The target is a DUF1465 family protein from Erythrobacteraceae, possibly a single domain of it.

Target sequence: MIASTAISQQIVEELYAEALLLADEARTAFDLSDAQDPVLEANEVRIAMSIEGLRTTTRVMNSLAWLLNQRAYFSGELSHEQLKKHGTLGEERPSDPRNMARLPLKVRSLIRDTERLHGRVARLDREQRSRDAANDDPVGSLQGRIADAFGAA

Starting nanobody, numbered sequentially rather than by an antibody scheme: QVQLVESGGGLVQAGDSLTLSCAASGRTLSLISMGWFRQHPGKEREFVASIFLVLGFTYYADSVKGRFTISRDDVKNMVYLQMNSLKPEDTAVYYCAAQFGFGPEMTEDEVDYWGQGTQVTVSS

The predicted pose of the binder on its target:
Amino acid sequence: MIASTAISQQIVEELYAEALLLADEARTAFDLSDAQDPVLEANEVRIAMSIEGLRTTTRVMNSLAWLLNQRAYFSGELSHEQLKKHGTLGEERPSDPRNMARLPLKVRSLIRDTERLHGRVARLDREQRSRDAANDDPVGSLQGRIADAFGAA
Amino acid sequence: QVQLVESGGGLVQAGDSLTLSCAASGRTLSLISMGWFRQHPGKEREFVASIFLVLGFTYYADSVKGRFTISRDDVKNMVYLQMNSLKPEDTAVYYCAAQFGFGPEMTEDEVDYWGQGTQVTVSS
Repeated sequence: MIASTAISQQIVEELYAEALLLADEARTAFDLSDAQDPVLEANEVRIAMSIEGLRTTTRVMNSLAWLLNQRAYFSGELSHEQLKKHGTLGEERPSDPRNMARLPLKVRSLIRDTERLHGRVARLDREQRSRDAANDDPVGSLQGRIADAFGAA
Repeated sequence: QVQLVESGGGLVQAGDSLTLSCAASGRTLSLISMGWFRQHPGKEREFVASIFLVLGFTYYADSVKGRFTISRDDVKNMVYLQMNSLKPEDTAVYYCAAQFGFGPEMTEDEVDYWGQGTQVTVSS
């Protein structure tokens, strides 16, 4: 009878499966950083690999952690209040175009795939946070957004 | 609720090895990361090592890389810190930490559960 307005469990499971694949690809691509590929031995390439490797790994792991918390909520392991408190998507740093230009095509493609994954998760996270804010204090939430738009100036 | 219990601390000599253990109990299936912090006398707690529980990714503070290894046993709900080539500057109270979130290095603000701590003393 009551239609769910919560995040779709099926969408979360699909993103989780993708996140696991990308995490494994990232581990392979960046855990072998002293690799046999001659391009990766250049100093500028090693630096770009190191910086983007950390960013990419963090991006995927933040997405995975968020998805795991949603899955834990669906299974009853986390309460709604625990999810609101602990299930916020971690900050990530976008790839730097100057570093990307130094990386092999396969590595760049992987990095962009992780950014697309994070973007989809971030959209779900924003929708969740907007619903939680409106549900907690619908009048105060509207007044706060109005105040931020005018008062922060 | 999650409870964390450390063990394995003690007095050792410089160059020795020591393994710390952390037993997690309670509703542990939703934990994302576990790790270790340490607190030197008169200092704030500092990050030592962490492990992302789903895929086993590990992260280390620069001061311990190559000497310390974090690992886990999923069956026993245990996380270990193998400390090799111990130095007097490793003397500290070591705390097990667990959280629902992730970061390459854990921060105190993000930790959801702490153990009581175990003393490690490395004599010169």

Every structure and effect described here is a computational prediction, and none has been confirmed by experiment.

In trial 1, the binder is altered by F100L, and its predicted grip on the target loosens. The binder's F100, in CDR3, rests against the target's L78 and H86 and makes a backbone hydrogen bond to N69. With leucine, the binder has no reliable placement. Since leucine is also hydrophobic, the broad, flat shape of the ring may be what matters.

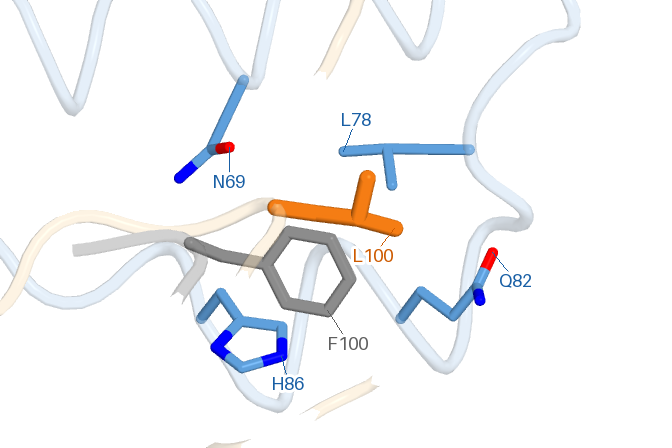
F100L beside the target's N69, L78, Q82 and H86, with the old side chain in gray, the new one in orange and target residues in blue. Throughout, dashed lines are the polar contacts of just the one model drawn; the text follows the consensus of the predictions, so the two can differ.

Trial 2 combines L29S, F52V and F100L. The predicted outcome is a large loss of affinity. In the parent sequence, L29 in CDR1 only grazes the target's E77, while F52 in CDR2 lies against the helical residues M61 and L64. The variant's position on the target is uncertain. It fares worse than F100L alone, and losing a second ring from the interface is a plausible cause, though L29S may contribute.

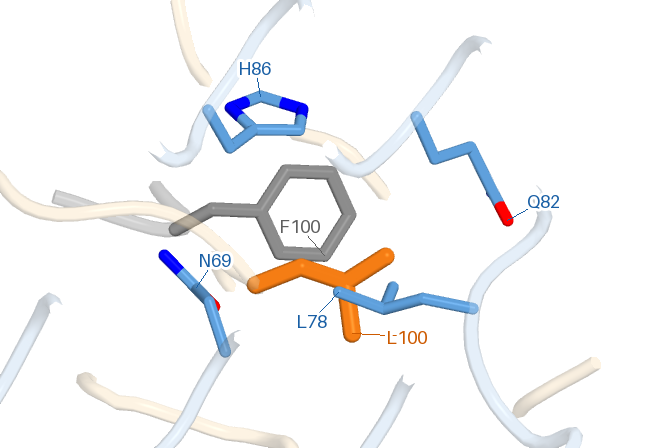
F100L with the target's N69, L78, Q82 and H86.

Trial 3 tries R27N, L55P and F57N, and modelled binding drops sharply. The binder's R27, in CDR1, touches the target's E77. In CDR2, L55 meets the target's M61, and F57 lies across the target's R27, T57 and M61. No dependable complex emerges for the variant. The mutations remove a charge, constrain the CDR2 backbone and reduce nonpolar surface all at once, so none can be singled out.

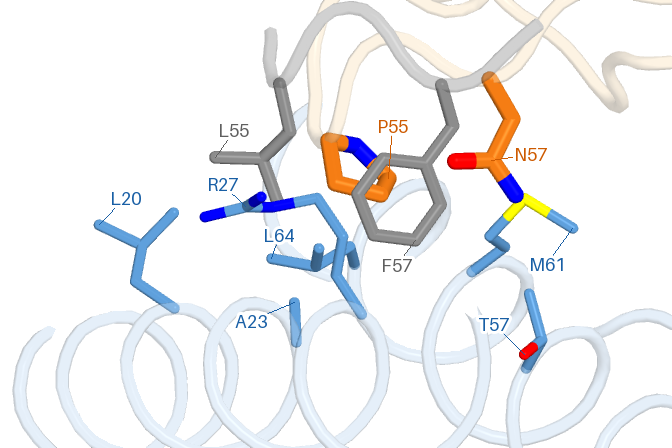
L55P and F57N with the target's L20, A23, R27, T57, M61 and L64.

In trial 4, the binder takes L55G and F57G, and its computed hold is greatly weakened. Both side chains that these positions lay on the target's M61 are gone, and the binder finds no convincing fit. Glycines probably leave the methionine more exposed and make CDR2 floppier, but the trial does not say which position matters more.

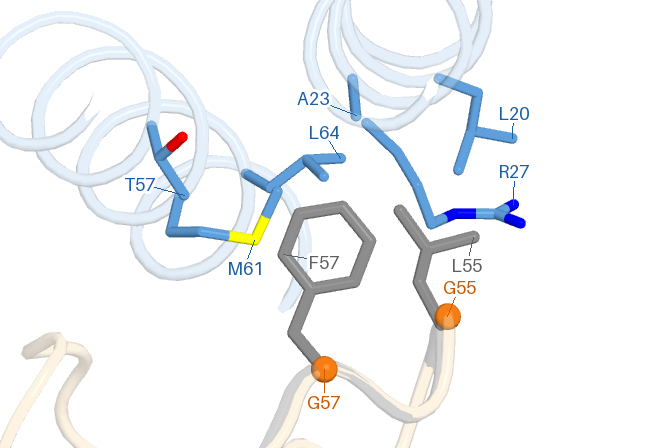
L55G and F57G, laid onto the parent's pose, with the target's L20, A23, R27, T57, M61 and L64.

Trial 5 introduces S30N, L55R and F100R, for a large predicted loss of affinity. The parent's S30, in CDR1, touches the target's loop residue L78, while L55 and F100 sit against M61 and the L78/H86 pair respectively. The variant cannot be placed with confidence. Putting arginines against largely nonpolar surfaces is probably costly, and the share of S30N is unknown.

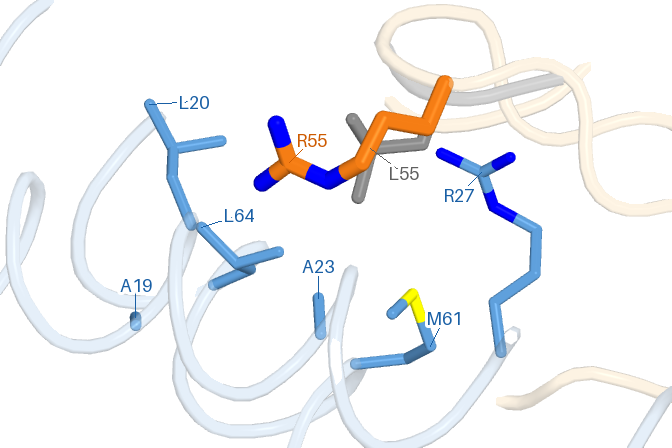
L55R, laid onto the parent's pose, with the target's A19, L20, A23, R27, M61 and L64.

With S30G and Y59R in trial 6, modelled binding falls steeply. Glycine removes the small side chain next to the target's L78, and arginine replaces a CDR2 tyrosine that only brushes T57 and M61. The resulting binding mode is unresolved. Such light contacts do not readily explain so large a loss; a change in loop shape or support is possible.

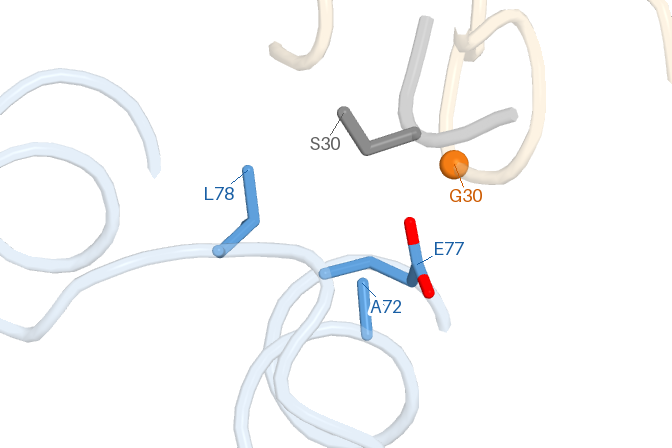
S30G with the target's A72, E77 and L78.

Trial 7 alters the binder by L29G, V54I and F100T, and its predicted grip is much looser. In the parent sequence, L29 is marginal to the interface, V54 in CDR2 contacts the target's L68, and F100 covers L78 and H86. The variant has no trustworthy pose. Loss of the ring at 100 fits the earlier results, but the other mutations cannot be judged apart from it.

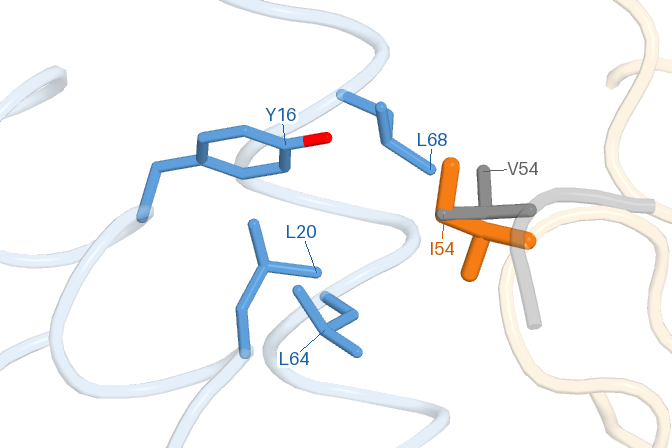
V54I with the target's Y16, L20, L64 and L68.

Trial 8 is F100I alone, and the predicted outcome is a loss of affinity. As with leucine, the binder no longer settles clearly on the target. Isoleucine is nonpolar but branches near the backbone and has no flat face to offer L78 and H86, which strengthens the inference that this site prefers an aromatic ring.

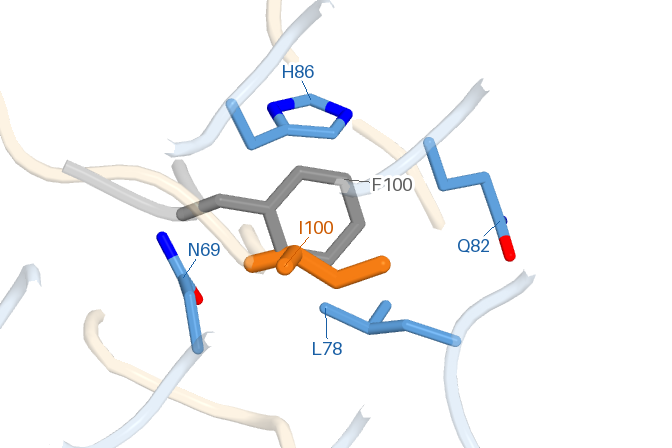
F100I with the target's N69, L78, Q82 and H86.

Trial 9 tries I32V, and modelled binding holds about steady. This CDR1 position lies against the target's helical A65 and L68, and valine reaches both just as isoleucine does. The extra carbon appears dispensable, but removing it brings no clear gain, so the parent sequence keeps I32.

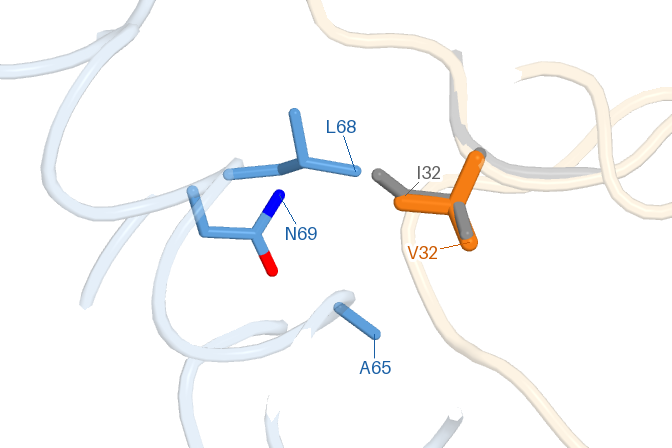
I32V with the target's A65, L68 and N69.

In trial 10, the binder is altered by L55F and P104I, leaving its predicted grip much as it was. Where L55 meets the target's M61, F55 also reaches L20, A23 and L64. In CDR3, I104 touches the target's T58 as the proline does. There is evidently room for a larger hydrophobic residue at 55, yet the wider contact yields no net benefit in this pairing. Neither mutation is kept.

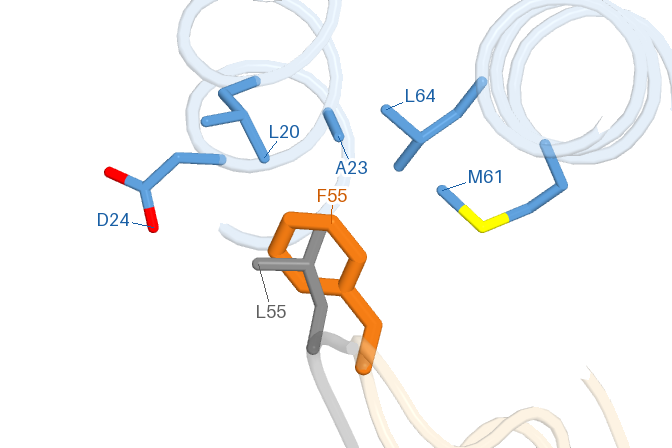
L55F with the target's L20, A23, D24, M61 and L64.

Trial 11 pairs L55M with F100Y, and the predicted outcome is a gain of affinity. The binder's M55 shifts from the target's M61 toward A23 and D24 and makes a backbone hydrogen bond with the target's R27. Y100 preserves the backbone bond to N69 and the contacts with L78 and H86. Flexible methionine may fit the helical surface better while tyrosine retains the ring, though the credit cannot be divided. Both mutations enter the parent sequence.

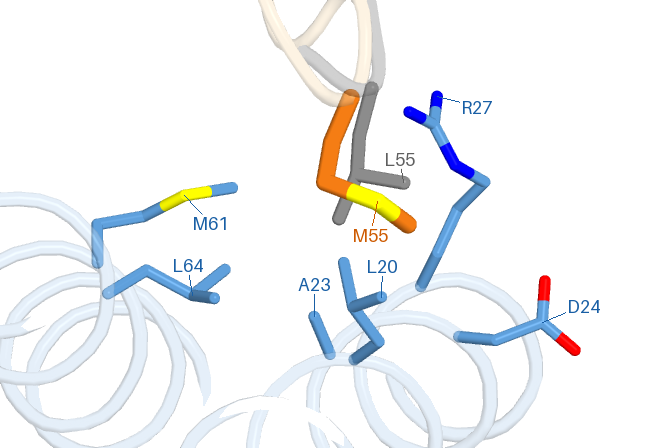
L55M with the target's L20, A23, D24, R27, M61 and L64.

Trial 12 tries Y100L on this new parent, and modelled binding drops. L100 still bonds to the target's N69 through its backbone and still touches L78 and H86. The binder's R27 even gains contact with E77 and a hydrogen bond to the backbone of the target's G76. The contacts alone do not explain the loss, but leucine may cover the same partners less snugly than a ring.

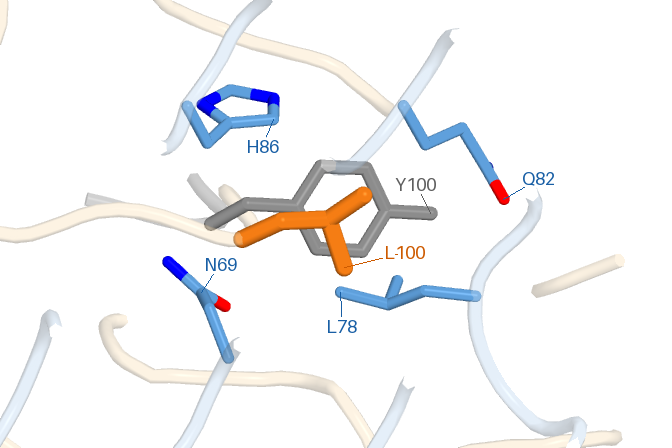
Y100L with the target's N69, L78, Q82 and H86.

In trial 13, the binder receives Y100D and F102D, and its computed hold weakens greatly. In the parent sequence, Y100 lies on the target's L78 and H86, and F102, also in CDR3, covers M61, N62 and A65. With aspartates, no credible docking remains. Short, charged side chains cannot replace that aromatic surface and would be costly to bury, which probably accounts for the loss.

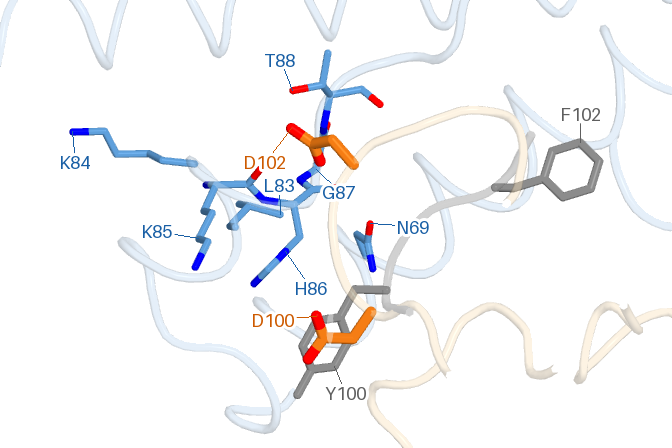
F102D and Y100D, laid onto the parent's pose, with the target's N69, L83, K84, K85, H86, G87 and T88.

Trial 14 brings together S30W, V54P and G103S, for a predicted gain of affinity. W30 trades serine's contact with the target's L78 for a spread across R71, A72 and E77, where a helix gives way to a loop. P54 keeps valine's contact with L68, although the binder's I32 loses its own. Position 103 in CDR3 has no consistent target contact before or after. The broad tryptophan ring is the most visible explanation, but proline and serine could help by stiffening their loops. All three mutations are carried forward.

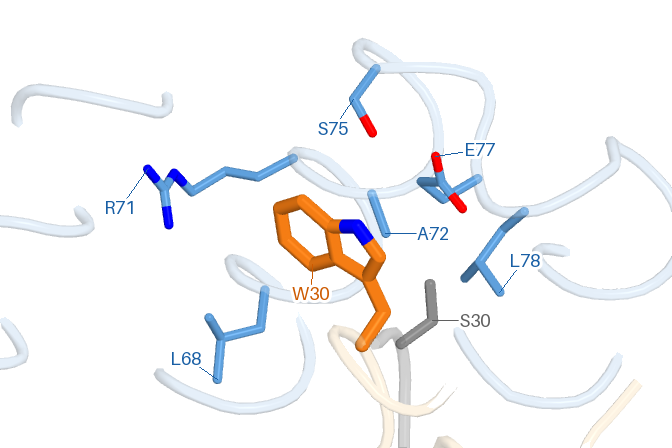
S30W with the target's L68, R71, A72, S75, E77 and L78.

Trial 15 tries Y100T, and modelled binding falls sharply. The parent's ring against the target's L78 and H86 gives way to a small, polar side chain, and the binder's placement becomes unreliable. Threonine probably leaves too much of this site unfilled, and the mutations gained in the previous trial do not make up for it.

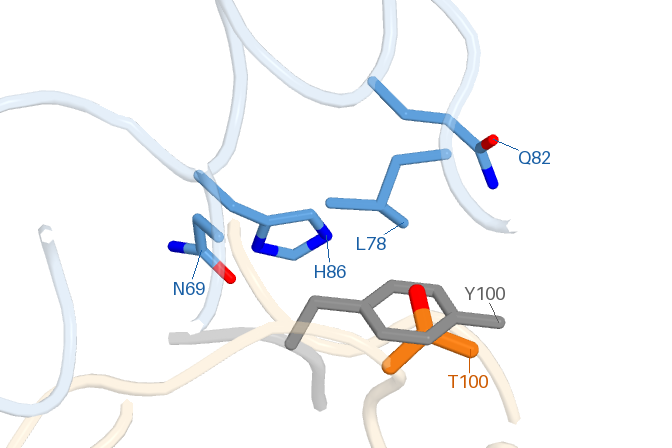
Y100T with the target's N69, L78, Q82 and H86.

In trial 16, the binder is altered by F57K, and its predicted grip tightens. K57 still lies along the target's M61 but gives up phenylalanine's contacts with the target's R27 and T57. Elsewhere, the binder's I32 regains L68, and M55 loses its backbone hydrogen bond to the target's R27. These changes do not clearly explain the gain. Lysine's carbon chain may cover M61 well enough while letting the binder settle differently. K57 joins the parent sequence.

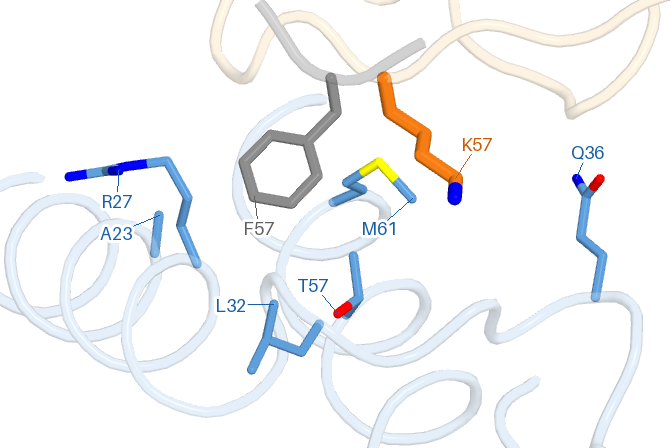
F57K with the target's A23, R27, L32, Q36, T57 and M61.

Trial 17 is F52W, and the predicted outcome is a large loss of affinity. The binder's F52 sits against the target's M61 and L64, and with tryptophan there is no well-defined complex. The larger ring system may not fit against this helix. Valine here was also part of an unfavorable combination, so the space may be closely matched to phenylalanine.

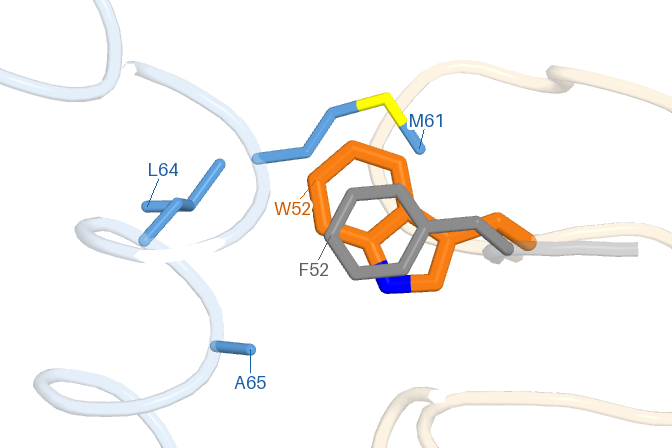
F52W with the target's M61, L64 and A65.

Trial 18 tries D112Y, and modelled binding drops steeply. The binder's D112, in CDR3, forms a salt bridge with the target's K85 and both touches and hydrogen bonds to H86. Y112 keeps those H86 interactions and adds contact with L78 and Q82, but cannot form the salt bridge. The binder's Y100 loses H86 while gaining a hydrogen bond to E77, and F102 picks up A65. The added contacts apparently do not repay the lost charge pair and the disturbance of Y100.

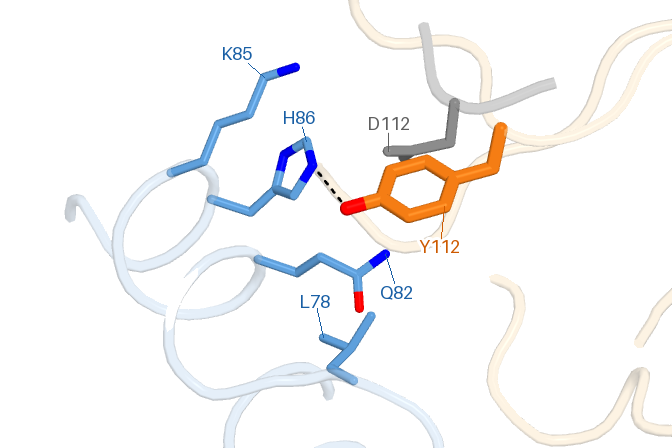
D112Y with the target's L78, Q82, K85 and H86.

The best design is the one from trial 16, carrying S30W, V54P, L55M, F57K, F100Y and G103S. It is predicted to bind far better than the starting nanobody, with a confidently modelled interface.

Final sequence: QVQLVESGGGLVQAGDSLTLSCAASGRTLWLISMGWFRQHPGKEREFVASIFLPMGKTYYADSVKGRFTISRDDVKNMVYLQMNSLKPEDTAVYYCAAQYGFSPEMTEDEVDYWGQGTQVTVSS

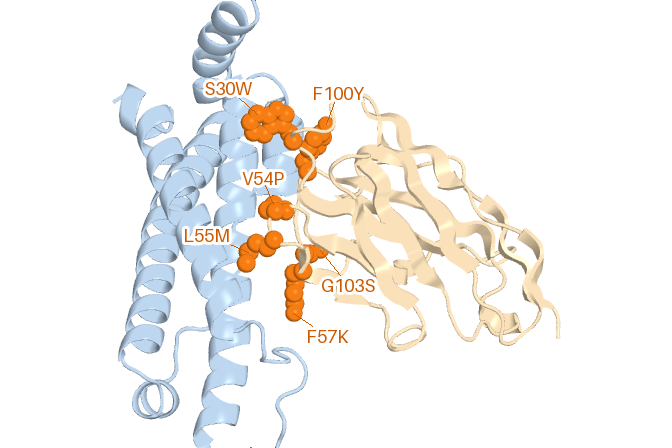
The whole final complex, with the target in pale blue, the binder in pale orange and side chains that differ from the start as orange spheres.

The predictions favor a binder that covers the target's helical M61, L64, A65 and L68 with nonpolar surface and also holds the neighboring L78, K85 and H86. The best-supported preference is for phenylalanine or tyrosine at binder position 100, lying on L78 and H86 with its backbone bonded to N69. Nearby, the binder's G101 makes a backbone hydrogen bond to H86, and an acidic D112 is favored for pairing with K85.

Around the target's M61, the predictions favor phenylalanine at binder position 52, lysine over phenylalanine at 57, and a hydrophobic residue at 55, where the final methionine reaches A23, M61 and L64. The binder's F102 adds further cover, though it is never changed alone. Isoleucine or valine at 32 suits the target's A65 and L68, with the binder's P54 also meeting L68. At the edge, the binder's R27 forms a salt bridge with E77, and W30 lies over R71, A72 and E77, with the caveat that W30, P54 and S103 are supported only as a group.

The predictions argue against aliphatic or small polar residues at 100, tryptophan at 52 and tyrosine at 112. They also disfavor combinations that put charges at 100 and 102, or glycine, proline or arginine at 55, although those effects are not isolated. Extra contacts alone are a poor guide on this target, where side-chain fit and the charge pair with K85 appear to count for more.